Biochemist: The target is the lasso peptide biosynthesis B2 protein from Polyangium: MPAPLGKRLRLAASALALRLSLPARARRSSLPALLDALSRGTIEPAPLDVIDEALARADALTHHLPFVPDTCFYRSLARFSLLRRAGHAARFVMGLSRPGEIEGHAWVELDGAPYGEELDPDLVVTYAYPCTTPKEPTA

The starting design is a 64-residue minibinder: MDYPYNKALYELLKNAPDDFTKEELEKEMKKIAKEFGMSDENVDKNLDRVYELYKEYKKKKKKQ

Where do they meet?

Structural biologist: Every structure and outcome here is computed, and none comes from a measurement. The site centres on target strands that include Met94 to Leu96 and Val124 to Ala128, which meet the binder's first and third helices. Binder loops reach a hydrophobic patch around target Leu31, Pro32 and Phe73, while the far end of the third helix lies against the target loop carrying Arg98 and Pro99.

Biochemist: What does R49W do, in the third helix?

Structural biologist: Predicted binding is reduced. Binder Arg49 hydrogen-bonds to the backbone of target Leu123, whereas tryptophan only grazes Val124. The bulky ring seems to find no useful place here, so the starting sequence remains the working design.

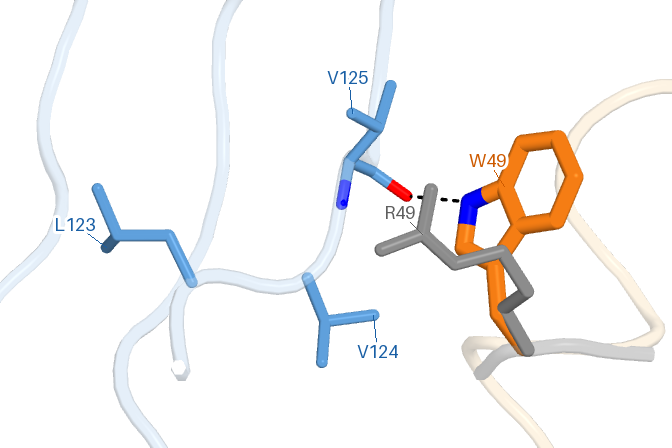
R49W beside target Leu123, Val124 and Val125, with the old side chain gray, the new one orange and target residues blue. Each close-up shows one of several predicted models, with close polar atoms joined by dashes; a bond that most other predictions lack is treated as absent in the text.

Biochemist: And Y5L, in the first helix?

Structural biologist: That candidate is predicted to bind far worse. Binder Tyr5 rests against target Thr126 and Tyr127; leucine keeps Tyr127 but trades Thr126 for Met94. Next door, binder Asn6 loses its hydrogen bond to the backbone of target Gly95, suggesting that the ring helps position this end of the helix.

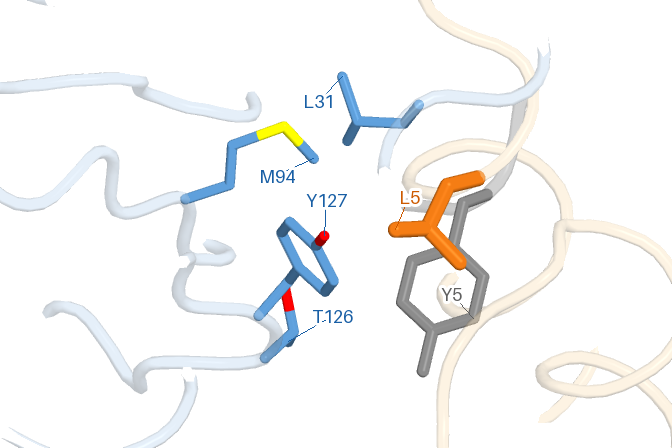
Y5L with target Leu31, Met94, Thr126 and Tyr127.

Biochemist: What about G37D, in the loop after the second helix?

Structural biologist: Predicted binding is improved. Glycine hardly reaches target Pro32, while aspartate sits against target Ser30 and hydrogen-bonds to it. A short carboxylate side chain is a natural partner for a serine hydroxyl, which plausibly explains the gain. G37D enters the working design.

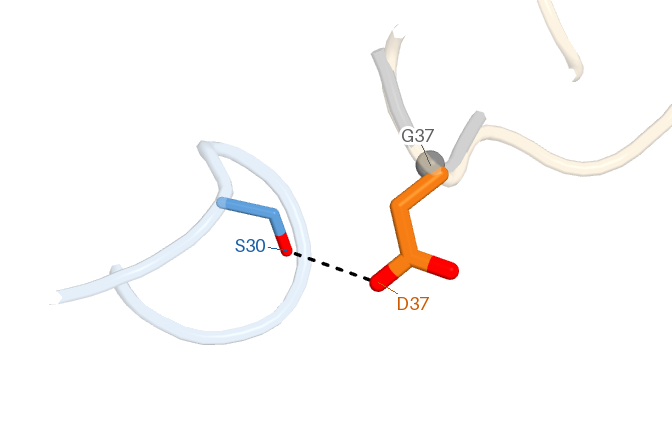
G37D beside target Ser30.

Biochemist: How does M38F fare, one position along?

Structural biologist: It leaves predicted binding about the same. Binder Met38 already covers target Leu31, Pro32 and Tyr127. Phenylalanine keeps these and adds Met94, but binder Tyr5 loses contact with target Tyr127. Gain and loss may cancel, and methionine stays.

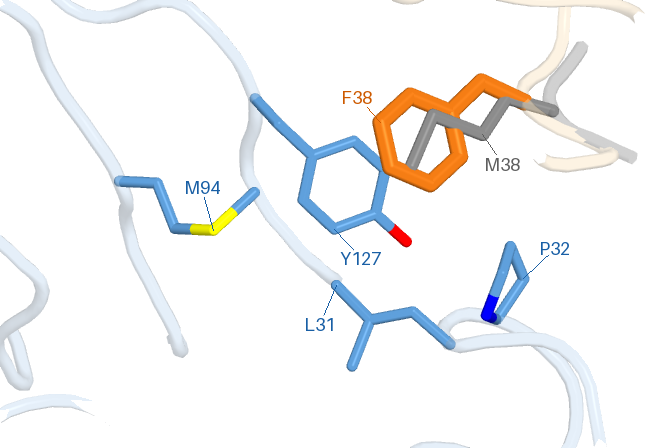
M38F among target Leu31, Pro32, Met94 and Tyr127.

Biochemist: Back in the third helix, what comes of R49L?

Structural biologist: Predicted binding is essentially unchanged. In the current working design, Arg49 lies against target Val124 without its earlier hydrogen bond, and leucine just brushes that valine. Arginine stays, though it appears to contribute little.

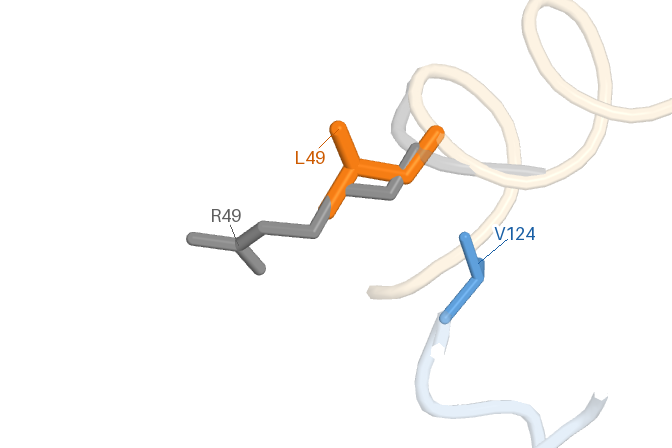
R49L next to target Val124.

Biochemist: What happens with Y3H, in the binder's opening loop?

Structural biologist: This candidate is predicted to bind better. In the working design, Tyr3 contacts only target Phe73, while histidine also meets Leu31 and Met94, as tyrosine does in the starting model. The smaller ring probably settles more easily into this hydrophobic patch. The working design now carries G37D+Y3H.

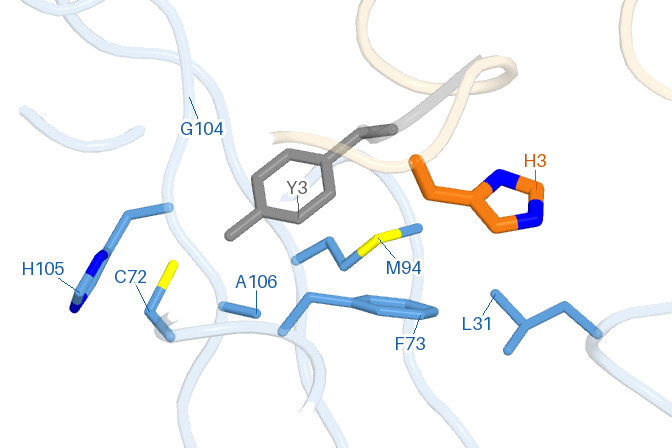
Y3H with nearby target residues including Leu31, Phe73, Met94 and His105.

Biochemist: And R49M?

Structural biologist: There is no real change in predicted binding. Arginine and methionine both make only glancing contact with target Val124 here. A flexible, uncharged side chain seems to serve as well as the charged one, and the replacement is not kept.

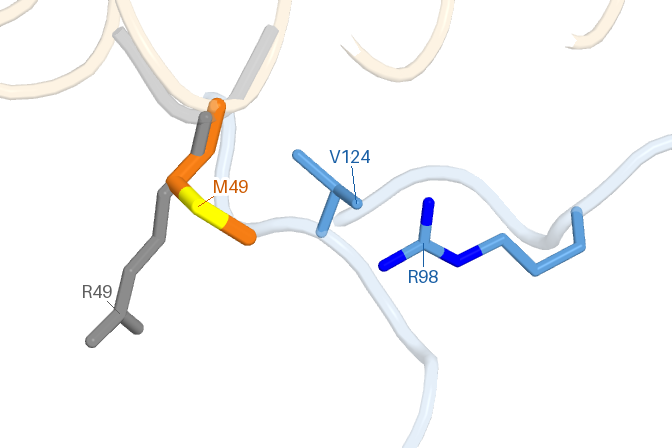
R49M with target Arg98 and Val124.

Biochemist: What does T21S do, in the loop after the first helix?

Structural biologist: Predicted binding stays level. Neither threonine nor serine has a lasting contact with the target. Binder Arg49 settles against target Val124 in this model, with no evident benefit, so the binder keeps Thr21.

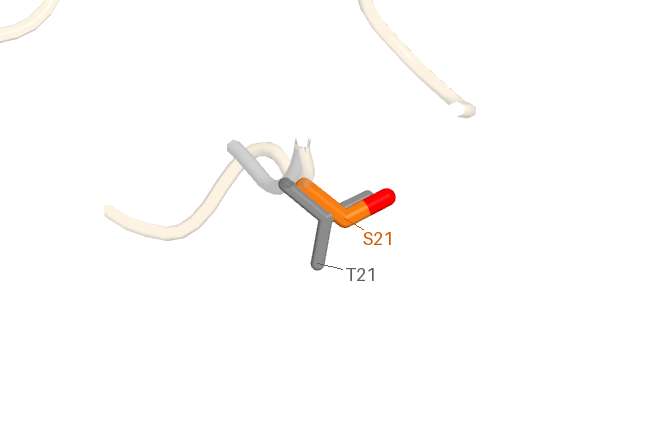
T21S, with no target residue near enough to be drawn.

Biochemist: How about L9Y, in the first helix?

Structural biologist: It is predicted to bind about as well, and is set aside. Either side chain lies on target Thr126. Binder Tyr5 gains contact with target Met94 and a hydrogen bond to the Thr126 backbone, and binder Asn6 reaches target Gly104. Losses may offset this: binder His3 leaves target Leu31, binder Asp37 loses its bond to target Ser30, and binder Asn46 no longer packs against target Thr126.

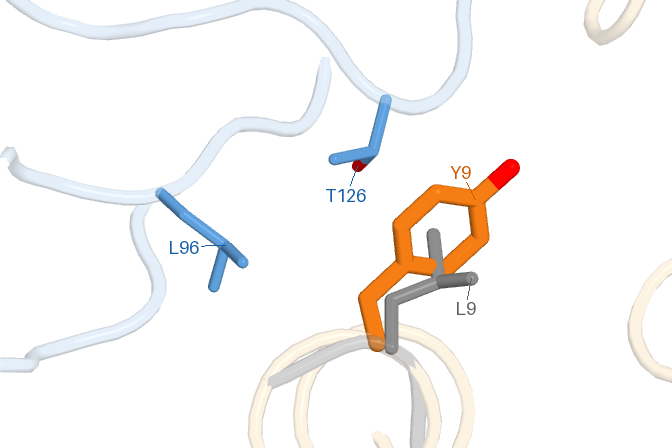
L9Y beside target Leu96 and Thr126.

Biochemist: And its neighbour, Y10A?

Structural biologist: Predicted binding holds steady. Binder Tyr10 leans on target Leu96; alanine instead meets target Ile102, as does binder Tyr57. Those contacts may compensate for the missing ring, but tyrosine is retained.

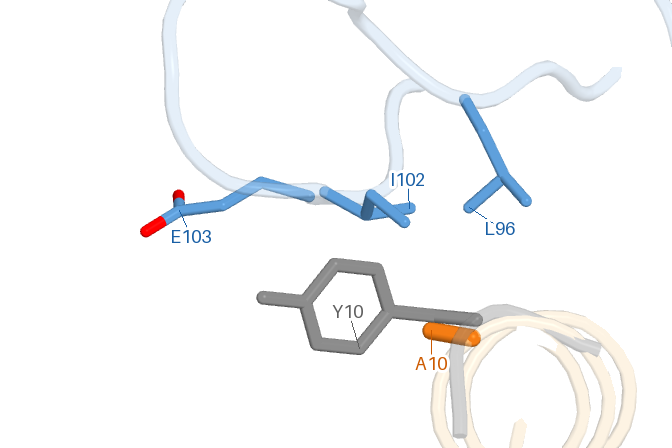
Y10A with target Leu96, Ile102 and Glu103.

Biochemist: What is the effect of N42Y, early in the third helix?

Structural biologist: Predicted binding is sharply reduced. Binder Asn42 touches target Tyr127 and Cys131 and hydrogen-bonds to the backbone of Ala128. Tyrosine touches the same residues without making the bond, and binder Asn46 loses contact with target Val125. A small amide can pair with a strand's backbone in a way that the long ring apparently cannot.

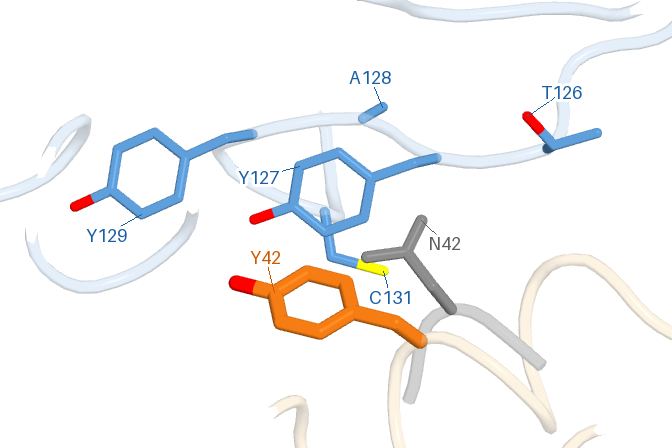
N42Y with target Thr126 to Tyr129 and Cys131.

Biochemist: What about E41F, just before it?

Structural biologist: The candidate is predicted to bind worse. Binder Glu41 contacts only target Cys131, whereas phenylalanine also spreads along Val125 to Ala128. Binder Asn42, however, loses its bond to target Ala128 and its contacts with Tyr127 and Cys131. The ring seems to displace a neighbour worth more than the added packing.

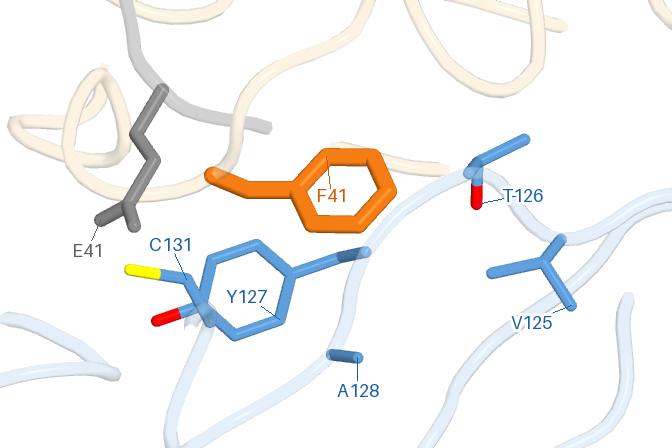
E41F alongside target Val125 to Ala128 and Cys131.

Biochemist: And F36I, in the second helix?

Structural biologist: It reduces predicted binding. Both side chains merely skim target Ser30 and Pro32, but the adjoining loop is affected: binder Asp37 loses its hydrogen bond and packing with target Ser30, and binder Met38 leaves target Leu31. Binder Phe36 probably supports that loop's position.

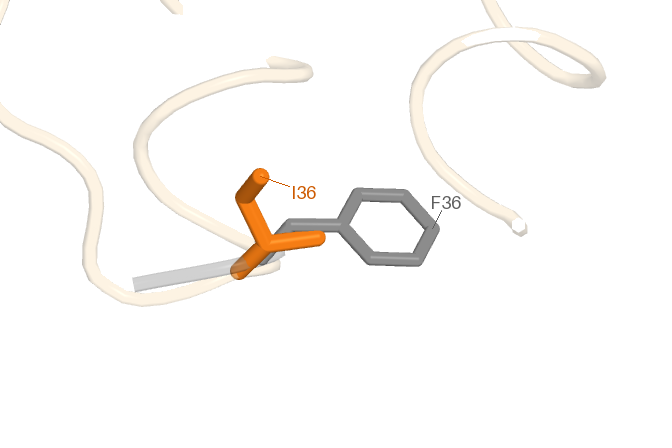
F36I, with no target residue within drawing distance.

Biochemist: What does K45M do, in the third helix?

Structural biologist: Predicted binding is effectively unchanged. Binder Lys45 lies against target Cys131 and Thr132; methionine keeps Cys131 and exchanges Thr132 for Thr133. It looks like an even trade, so lysine stays.

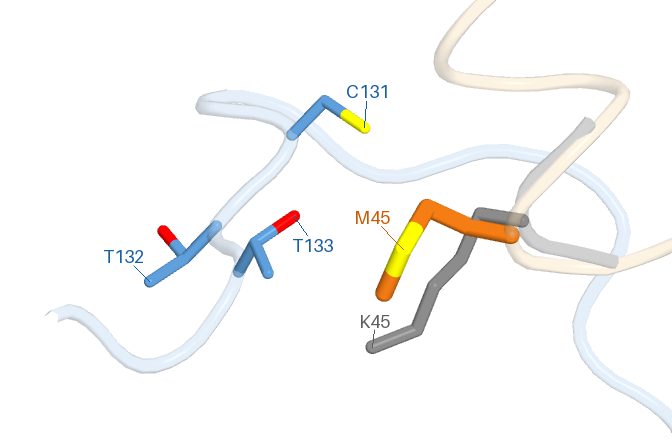
K45M with target Cys131, Thr132 and Thr133.

Biochemist: And K45L at the same position?

Structural biologist: Again the prediction is about the same, and lysine stays. Leucine holds target Cys131 and gives up Thr132. Lysine, methionine and leucine all offer nonpolar carbon atoms to the cysteine, which may be all this spot asks.

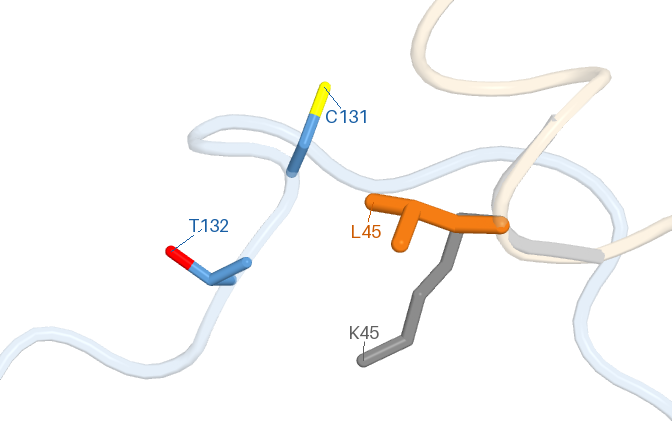
K45L with target Cys131 and Thr132.

Biochemist: Further along that helix, how does E56Q fare?

Structural biologist: It is predicted to bind much like the working design. Binder Glu56 forms a salt bridge with target Arg98, while neutral glutamine rests on Pro99 instead, and binder Leu53 loses target Leu96. The contacts don't explain why these losses cost so little. Glutamate is retained.

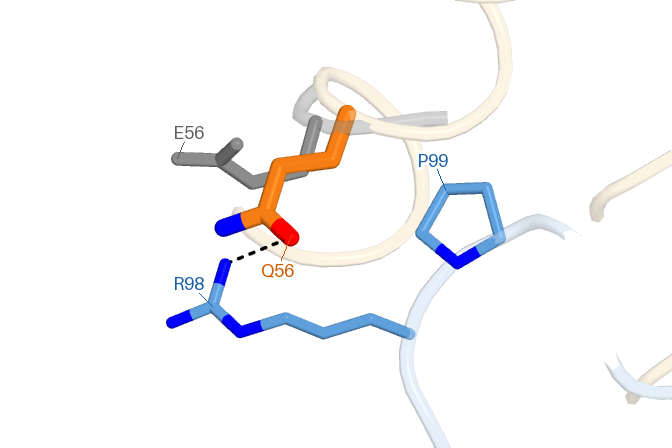
E56Q beside target Arg98 and Pro99.

Biochemist: Returning to the first helix, what about L9M?

Structural biologist: Predicted binding hardly moves. Methionine covers target Thr126 as leucine does, and binder Tyr5 gains a hydrogen bond to that threonine's backbone without a clear benefit. The position seems tolerant, and the binder keeps Leu9.

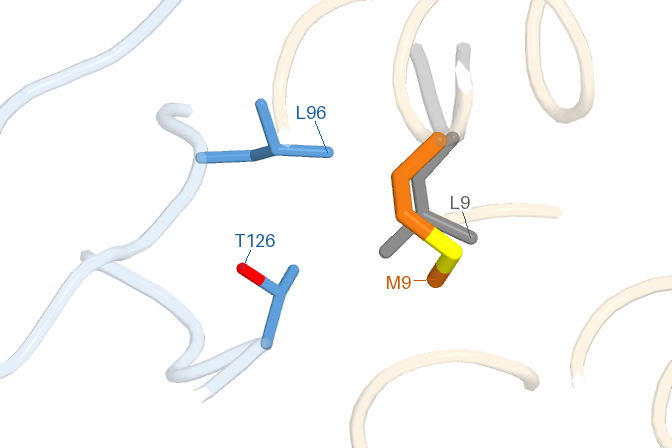
L9M near target Leu96 and Thr126.

Biochemist: What happens with K60F, near the end of the third helix?

Structural biologist: It improves predicted binding. Binder Lys60 touches target Pro99, and phenylalanine covers both Pro99 and Gly100. Proline's ring and glycine's unshielded backbone likely make a good surface for a flat aromatic group. K60F joins the working design.

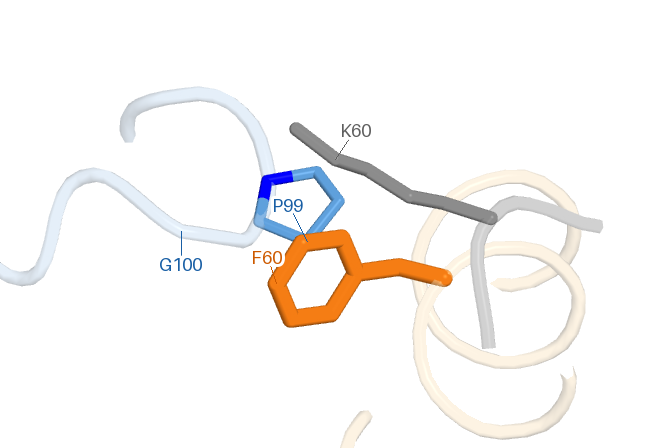
K60F beside target Pro99 and Gly100.

Biochemist: And V50L, in the middle of that helix?

Structural biologist: Predicted binding is about unchanged. Binder Val50 scarcely reaches target Val124 and Val125. The longer leucine packs against Val124 and Thr126, but binder Asn46 loses its packing with that threonine. Contact seems simply to be redistributed, and valine stays.

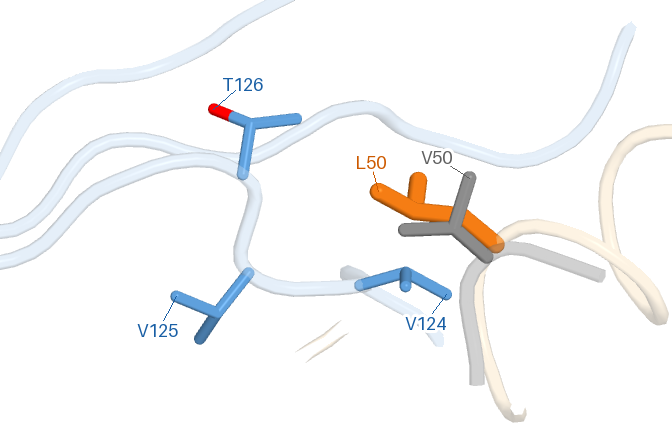
V50L with target Val124, Val125 and Thr126.

Biochemist: Which design comes out best overall?

Structural biologist: The one carrying Y3H+G37D+K60F, which has a confidently modelled interface and is predicted to bind far better than the start: MDHPYNKALYELLKNAPDDFTKEELEKEMKKIAKEFDMSDENVDKNLDRVYELYKEYKKFKKKQ

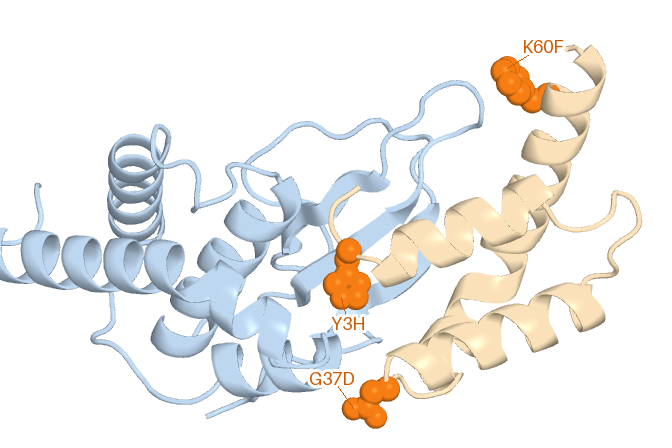
The whole final complex, with the target pale blue, the binder pale orange and the side chains changed by Y3H+G37D+K60F as orange spheres.

Biochemist: So what does this target want from a binder?

Structural biologist: At the centre, the predictions favor small amides that bond to the strand backbones: binder Asn6, Asn42 and Asn46 pair with target Gly95, Ala128 and Thr126 respectively, although only Asn42 is probed by a replacement. Beside them, tyrosine is strongly preferred to leucine at binder position 5, against target Tyr127.

Around that centre, they favor histidine at binder position 3 against target Leu31, Phe73 and Met94, aspartate at 37 for target Ser30, a hydrophobic side chain at 38 over target Leu31 and Pro32, and phenylalanine at 60 over target Pro99 and Gly100. Binder Leu53 and Tyr57 also line the interface, but are never varied. Binder positions 9, 10, 21, 45, 50 and 56 accept the replacements tried without gaining from them, and 49 accepts leucine or methionine.

The predictions argue against tyrosine at binder position 42, phenylalanine at 41, tryptophan at 49, and isoleucine in place of Phe36. Extra contact at one position appears to help little, and can do harm, when it costs another binder residue its packing or its bond to the target's backbone.